# Fitting a nanobody to the helices of a DUF3077 protein

A surface that mixes acidic side chains, small polar groups and patches of hydrocarbon poses an awkward chemical problem. A binder has to cover the greasy parts while compensating every polar group that it takes away from water. The surface here belonged to a DUF3077 domain-containing protein from Salinicola, and the binder was a nanobody. Nothing was measured in a lab: all structures and effects on binding were model predictions.

Target sequence, possibly one domain of the protein: MSQNITQPSIITLMRAADFEQISLVTTTRTFSICMNHNSAIAFGLEAAISRAVDAGECDGNTLQQMHAGAQLLAERLRQQARDMEELTGTLAALQSKARSHE

Starting nanobody: DVQLVESGGGSVQAGGSLRLSCAASGKTLSGYTAGWFRQAPGKEREGVAAGGDFGGDPYYADSVKGRFTVSLDNAENTVYLQMNSLKPEDTALYYCAARQSSFFISLSPEKYDYWGQGTQVTVSS

A model of the two together, with the target as the first chain:
């Protein structure tokens, strides 16, 4: 049965995060940087593919570079998704602790 | 697996500086968060500083903020902790630790998978 739990304020979550020694500001800034880096890789890859499509051909060296870029992006996204799941679980646990002490 | 070896500990007078090193082997620290932890006698191990190779700001415990700086040298696969304006309360066994992470930074010791053996820092008044 789902309880309609009052969401703790951001200040309450920041206090609980300090107890768990997590900086939400630092973590979210780093996530944003990670997304910007992913975007740069994706734009570079799209541009290379677009040039190959326009030319109607793609040499093997260019194909290898595109494959490496796609591989790098995929590996980065997998790790970042795991990190986001862990962060989400950590915040859910902190939210539960903050509510139980109110 | 990553193996971590700390060095650079020693004795120093209050107000002095030390630089700790944590050499990693087995894997590159790219894709890892590296953290520094310390444990004084009779106290729990506490997080000091953590960061990674993803361009974001490191996270520091309030007690060391502005005095300590963590950095990573990818070419040497080594994490550094520059400790300035040292105080007697900074006396502790200092540990390097690592976990696979891209952006999630934590100073909670239970989040870290790999640990060094520690290096002693002693700050006398």
């Amino acid at each position: 049965m789902s309880q309609n739990i009052t969401q703790p304020s951001i200040i309450t979550l920041m206090r609980a995060a300090d107890f768990e020694q997590i900086s939400l500001v630092t973590t979210t800034r780093t996530f944003s940087i990670c997304m910007n880096h992913n975007s740069a890789i994706a734009f570079g890859l799209e541009a290379a593919i677009s040039r190959a499509v326009d030319a109607g051909e793609c040499d093997g060296n260019t194909l290898q570079q595109m494959h490496a870029g796609a591989q790098l992006l995929a590996e980065r996204l997998r790790q970042q998704a795991r990190d986001m799941e862990e962060l989400t679980g950590t915040l859910a646990a902190l939210q539960s602790k903050a509510r139980s002490h109110e | 697996d990553v193996q971590l070896v700390e060095s650079g500990g020693g004795s120093v007078q209050a107000g002095g500086s030390l630089r700790l090193s944590c050499a990693a082997s087995g894997k590159t620290l790219s894709g890892y968060t590296a953290g520094w932890f310390r444990q004084a006698p009779g106290k729990e191990r506490e997080g000091v500083a953590a960061g990674g190779d993803f361009g974001g700001d490191p996270y520091y415990a309030d007690s060391v903020k502005g005095r300590f700086t963590v950095s990573l040298d990818n070419a040497e696969n080594t994490v550094y902790l520059q400790m300035n304006s040292l105080k007697p309360e900074d006396t502790a066994l200092y540990y390097c630790a690592a976990r696979q992470s891209s952006f999630f930074i934590s100073l909670s010791p239970e989040k870290y998978d790999y640990w060094g053996q520690g290096t002693q820092v002693t700050v006398s008044s």

Numbering is sequential along each chain, rather than by an antibody scheme. Mutations always refer to the binder, and each variant was built on the working design, the best one up to that point.

Most starting contacts came from the binder's CDR3 loop. Its F103 lay against the target's helical residues T27, T30, F31, C34, Q80, D83 and M84, while R99 and K111 formed salt bridges with target E86. From CDR2, D57 paired with target R29, and Y59 rested on target S23 and T26.

## R99Y/S108D

With R99Y/S108D, predicted binding worsened sharply. R99 had paired with target E86, and S108 had hydrogen-bonded to the backbone of target E20. The variant could not be placed reliably. Removing a positive charge and adding a negative one near these glutamates may have been costly.

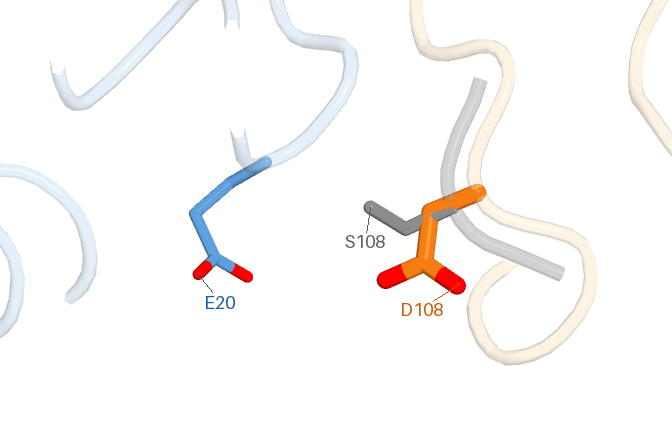
S108D beside target E20, with the old side chain in gray, the new one in orange and target residues in blue. Only one of the repeated predictions is pictured each time, with dashes for its possible hydrogen bonds; the text counts only contacts that most of the models share.

## R99H/Q100S

Introducing R99H/Q100S left expected binding about the same. Histidine replaced the salt bridge to target E86 with a hydrogen bond, suggesting that arginine was dispensable. Position 100 only grazed the target with either side chain. The working design stayed unchanged.

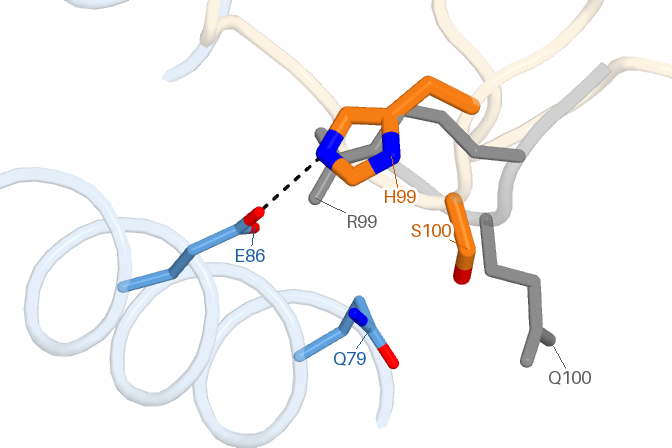
R99H/Q100S with target Q79 and E86.

## S108N

The S108N variant was predicted to bind about as tightly as the working design. Asparagine gave up serine's bond to the target E20 backbone and merely brushed E20 and Q21, while binder Q100 gained a hydrogen bond to target Q79. Serine was retained.

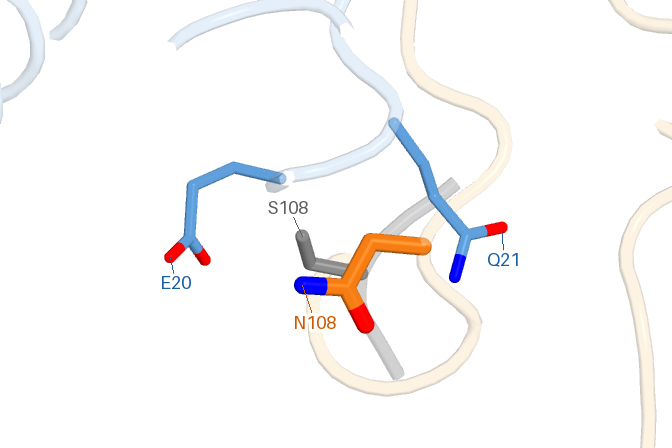
S108N near target E20 and Q21.

## Y59K/F104Y

The computed verdict on Y59K/F104Y was weaker binding. Y59 had covered target S23 and T26, and F104 had touched target I22, E86, L87 and T90. No dependable complex emerged, leaving it unclear whether the lysine or the added hydroxyl was responsible.

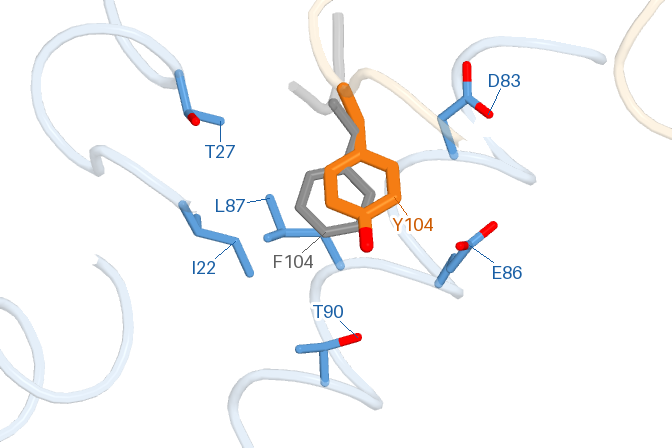
F104Y among target I22, D83, E86, L87 and T90.

## F104N

Making F104N alone improved predicted binding. The ring's contacts with target I22, L87 and T90 gave way to hydrogen bonds with the target's D83 backbone and E86, against which the asparagine also nestled. A small amide apparently suited this partly acidic spot better than a ring that could offer no such bonds. F104N entered the working design.

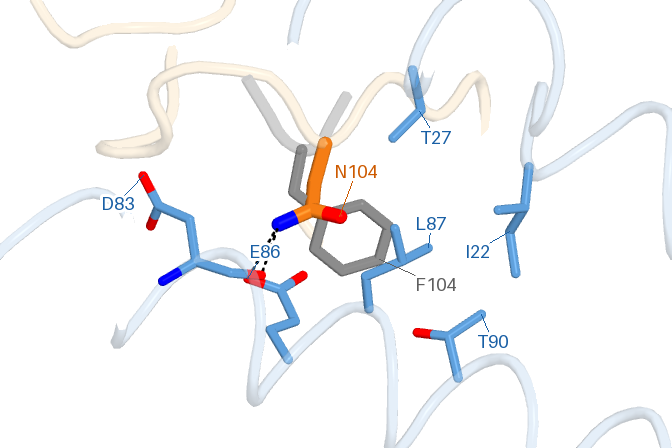
F104N among target I22, D83, E86, L87 and T90.

## F103L/S106R

The F103L/S106R variant was modelled as binding far less tightly, with no trustworthy arrangement on the target. F103 had bridged the target's T30, F31 and C34 on one side and Q80, D83 and M84 on the other. S106 had hydrogen-bonded to the target Q21 backbone. Leucine may have underfilled its site, or arginine may have crowded the loop.

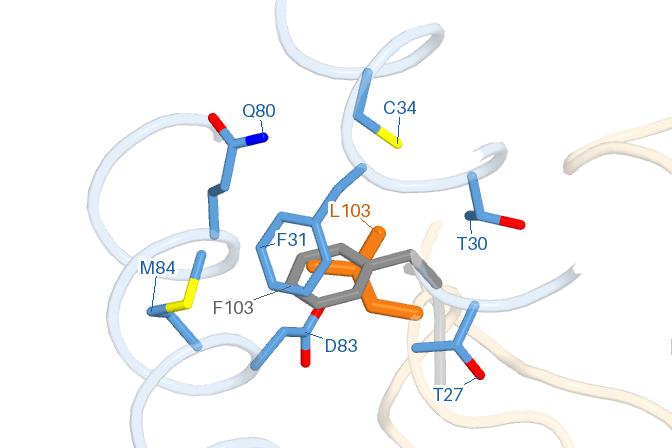
F103L with target T30, F31, C34, Q80, D83 and M84.

## S101H/S102Q/F103Y

For S101H/S102Q/F103Y, the prediction was a large loss of binding. S101 had been peripheral, but S102 had hydrogen-bonded to target D83, next to the F103 ring. Enlarging three consecutive residues may have overfilled the site, though the modelled complex was too uncertain to tell.

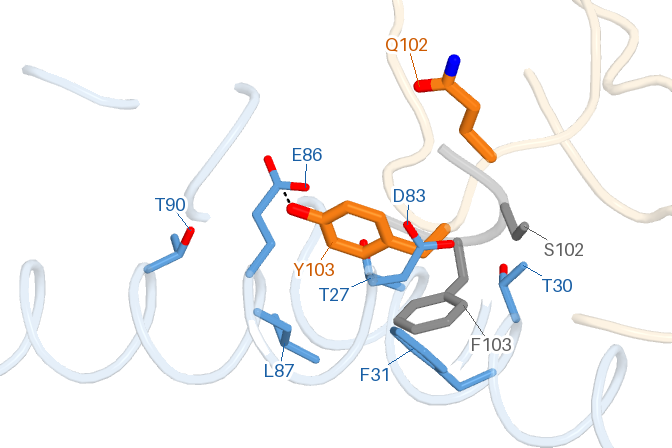
S102Q and F103Y near target T30, F31, D83 and E86.

## N104S

Introducing N104S severely impaired predicted binding and left the nanobody without a reliable placement. Serine is also polar, but it is shorter and probably could not reproduce asparagine's bonds to the target's D83 backbone and E86. Since phenylalanine had been workable here, lost surface contact may also have mattered.

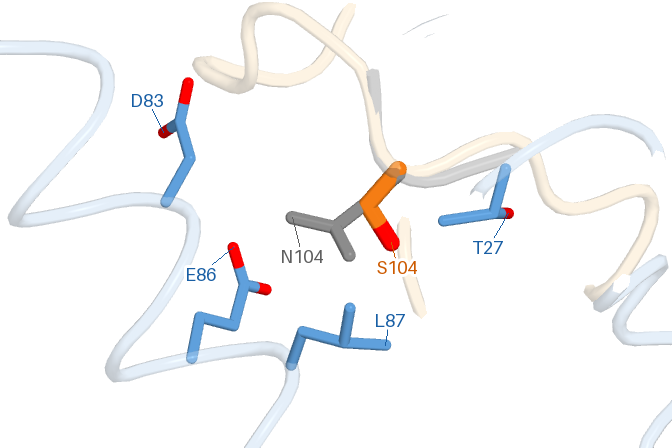
N104S with target T27, D83, E86 and L87.

## N104Y/I105N

The N104Y/I105N variant was expected to bind much more weakly than the working design. It removed the amide at 104 together with an isoleucine that had leaned on target T26 and T27 and made backbone hydrogen bonds to S23 and T27. Either loss could explain why no convincing complex formed in the model.

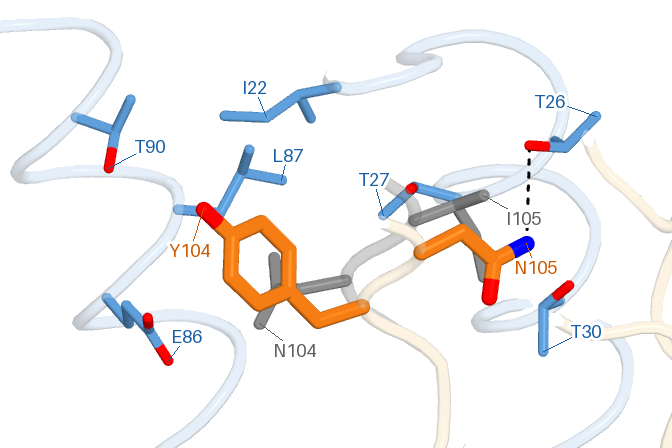
N104Y/I105N near target T26, T27, E86 and L87.

## G56Y/S101N/F103G

Predicted binding fell steeply with G56Y/S101N/F103G. G56 had only skimmed target I33, and S101 had skimmed D83 and E86. The new placement was uncertain, but F103G seemed the likeliest cause, since glycine leaves nothing to cover target F31 and M84 and makes a loop more flexible.

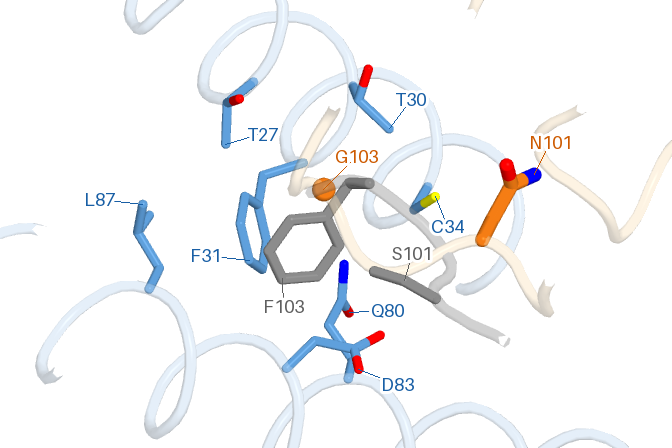
S101N and F103G near target T30, F31, C34, Q80 and D83.

## S108N in the F104N background

Adding S108N to the working design brought no appreciable change in computed binding. Serine now made only glancing contact with target Q21, and asparagine did little more at E20 and Q21. This looked like a permissive edge of the interface, and serine stayed.

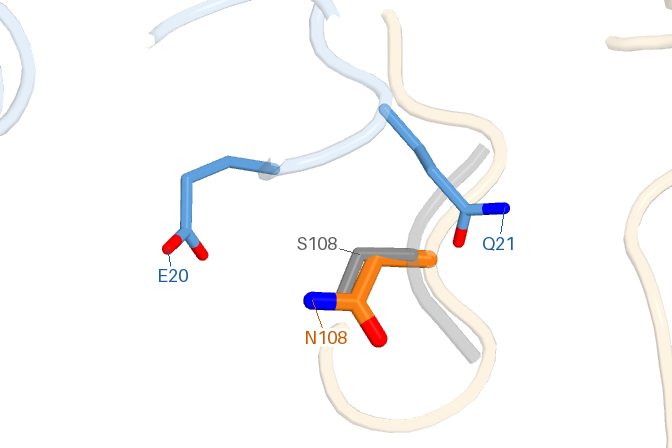
S108N beside target E20 and Q21.

## G31E/S102N

The G31E/S102N variant was predicted to bind more tightly. N102 kept the backbone bond to target D83 and traded serine's side-chain bond there for contact with Q79 and Q80, including a hydrogen bond to Q80. Binder residues 100, 101 and 103 gained bonds to target Q79 or D83, while 105 and 106 lost theirs to S23 and Q21.

In CDR1, G31 had made no steady contact, and E31 landed near the like-charged target E75. The contacts therefore pointed toward N102, although neither mutation was tested alone. Both were carried forward.

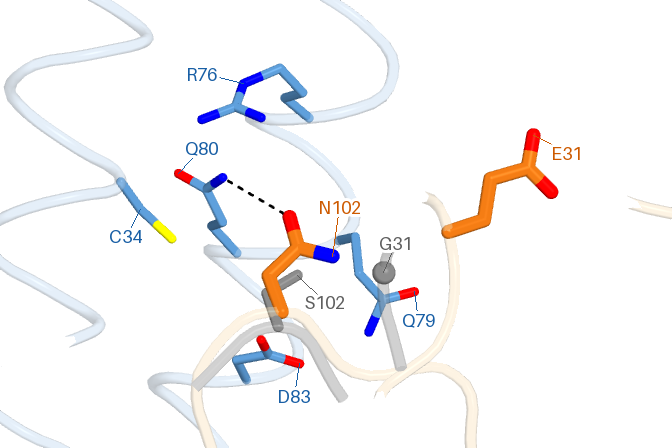
G31E/S102N with target C34, R76, Q79, Q80 and D83.

## S101N/F103N/I105L

The modelled verdict on S101N/F103N/I105L was much weaker binding, with no credible complex. S101 had been hydrogen-bonded to target D83, and I105 had rested against T26. Replacing F103 also put a small polar group where a ring had met target F31 and M84, plausibly the largest cost.

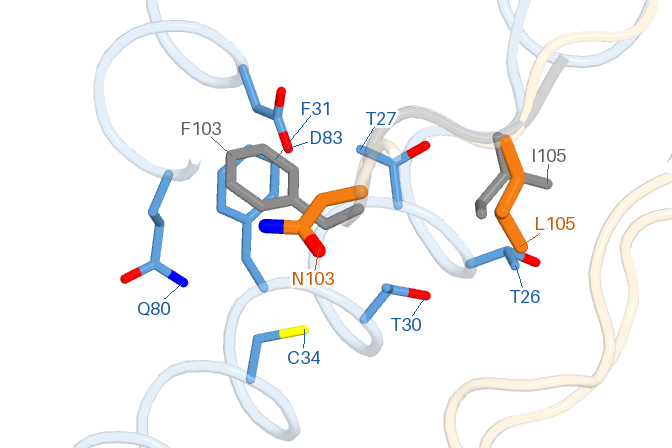
F103N and I105L near target T26, T27, T30, F31 and Q80.

## D57L/P58L/N104E

Introducing D57L/P58L/N104E caused a large drop in predicted binding. D57 and P58 had been only lightly touching target T26, whereas N104 had bonded to the D83 backbone. Glutamate cannot donate that hydrogen bond when charged, and it might be repelled by target D83 and E86. Without a reliable structure, this remained an inference.

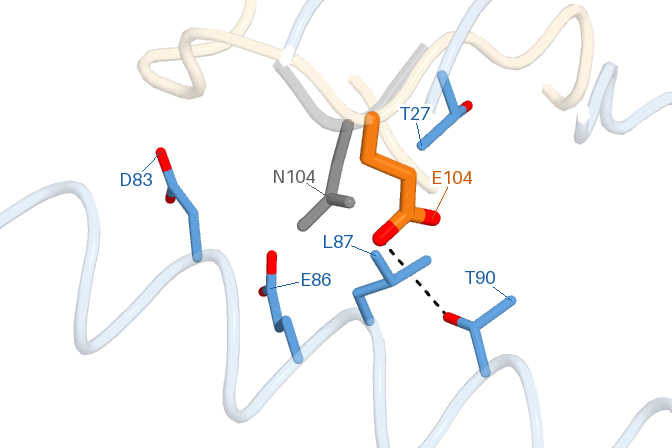
N104E with target D83, E86, L87 and T90.

## F103M/L107E

The F103M/L107E variant was computed to bind far less tightly and could not be positioned with confidence. Methionine kept position 103 hydrophobic but lacked the flat, rigid ring. L107 had lain against target Q21 and shared a backbone hydrogen bond with it, so glutamate there brought charge toward the acidic D18 and E20. Either mutation could have hurt.

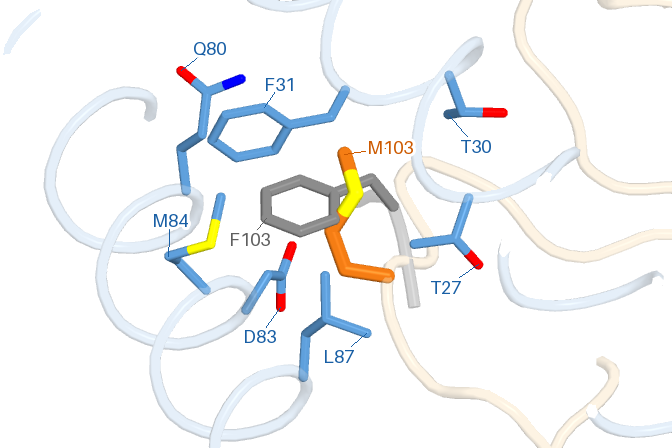
F103M among target T27, T30, F31, Q80, D83 and M84.

## G52L/L107Y/D113S

With G52L/L107Y/D113S, predicted binding improved and the nanobody shifted on the target. L52 reached target T30, where glycine had made no steady contact. Y107 preserved leucine's backbone bond and contact with target Q21, extended onto I22 and hydrogen-bonded to D18. Position 113 had no steady contact before or after.

Binder D57 settled against target R29, and N102 gained contact with D83 and a bond to E86. Meanwhile, the R99 salt bridge and the bonds from Q100 and S101 disappeared. The added coverage may have outweighed those losses, but no single mutation could be credited. All three were kept.

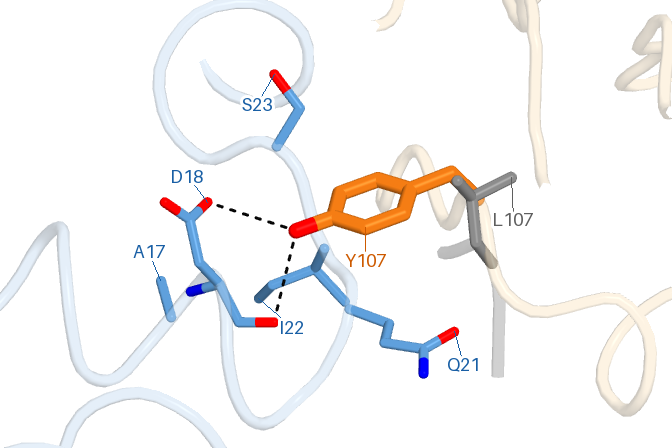
L107Y with target A17, D18, Q21, I22 and S23.

## What the predictions favored

That last variant was the best overall, carrying G31E/G52L/S102N/F104N/L107Y/D113S. It had a confidently modelled interface and far better predicted binding than the start.

Final nanobody: DVQLVESGGGSVQAGGSLRLSCAASGKTLSEYTAGWFRQAPGKEREGVAAGLDFGGDPYYADSVKGRFTVSLDNAENTVYLQMNSLKPEDTALYYCAARQSNFNISYSPEKYSYWGQGTQVTVSS

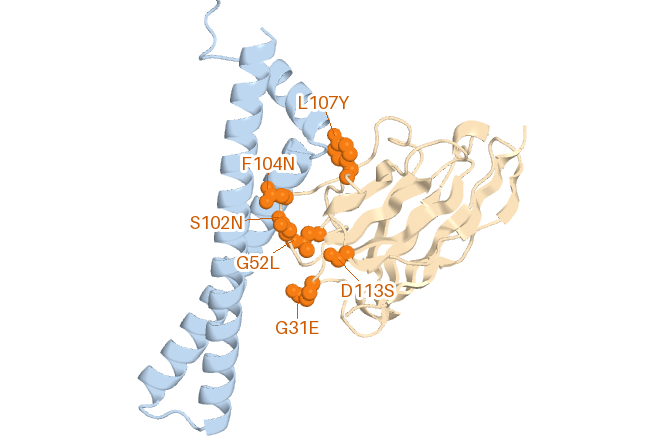
The final complex, with the target in pale blue, the binder in pale orange and side chains that differ from the start as orange spheres.

The predictions favored an interface carried by binder positions 102 to 107. Phenylalanine at 103 covered the patch around target F31 and M84. Every variant that replaced it fared far worse, although each had other mutations too. Beside it, neutral amides suited target D83 and E86, with the clearest evidence for asparagine at 104 and support from a double mutant at 102.

Further along, the favored design used hydrophobic I105 against target T26 and T30, small polar S106 at the Q21 backbone, and Y107 to combine surface coverage with a bond to D18. L52, D57 and Y59 added support from CDR2, while positions 99, 100 and 108 tolerated some polar substitutions.

The models argued against giving up F103 or shortening N104 to serine. More tentatively, they disfavored acidic side chains at 104, 107 and 108, close to the target's own carboxylates.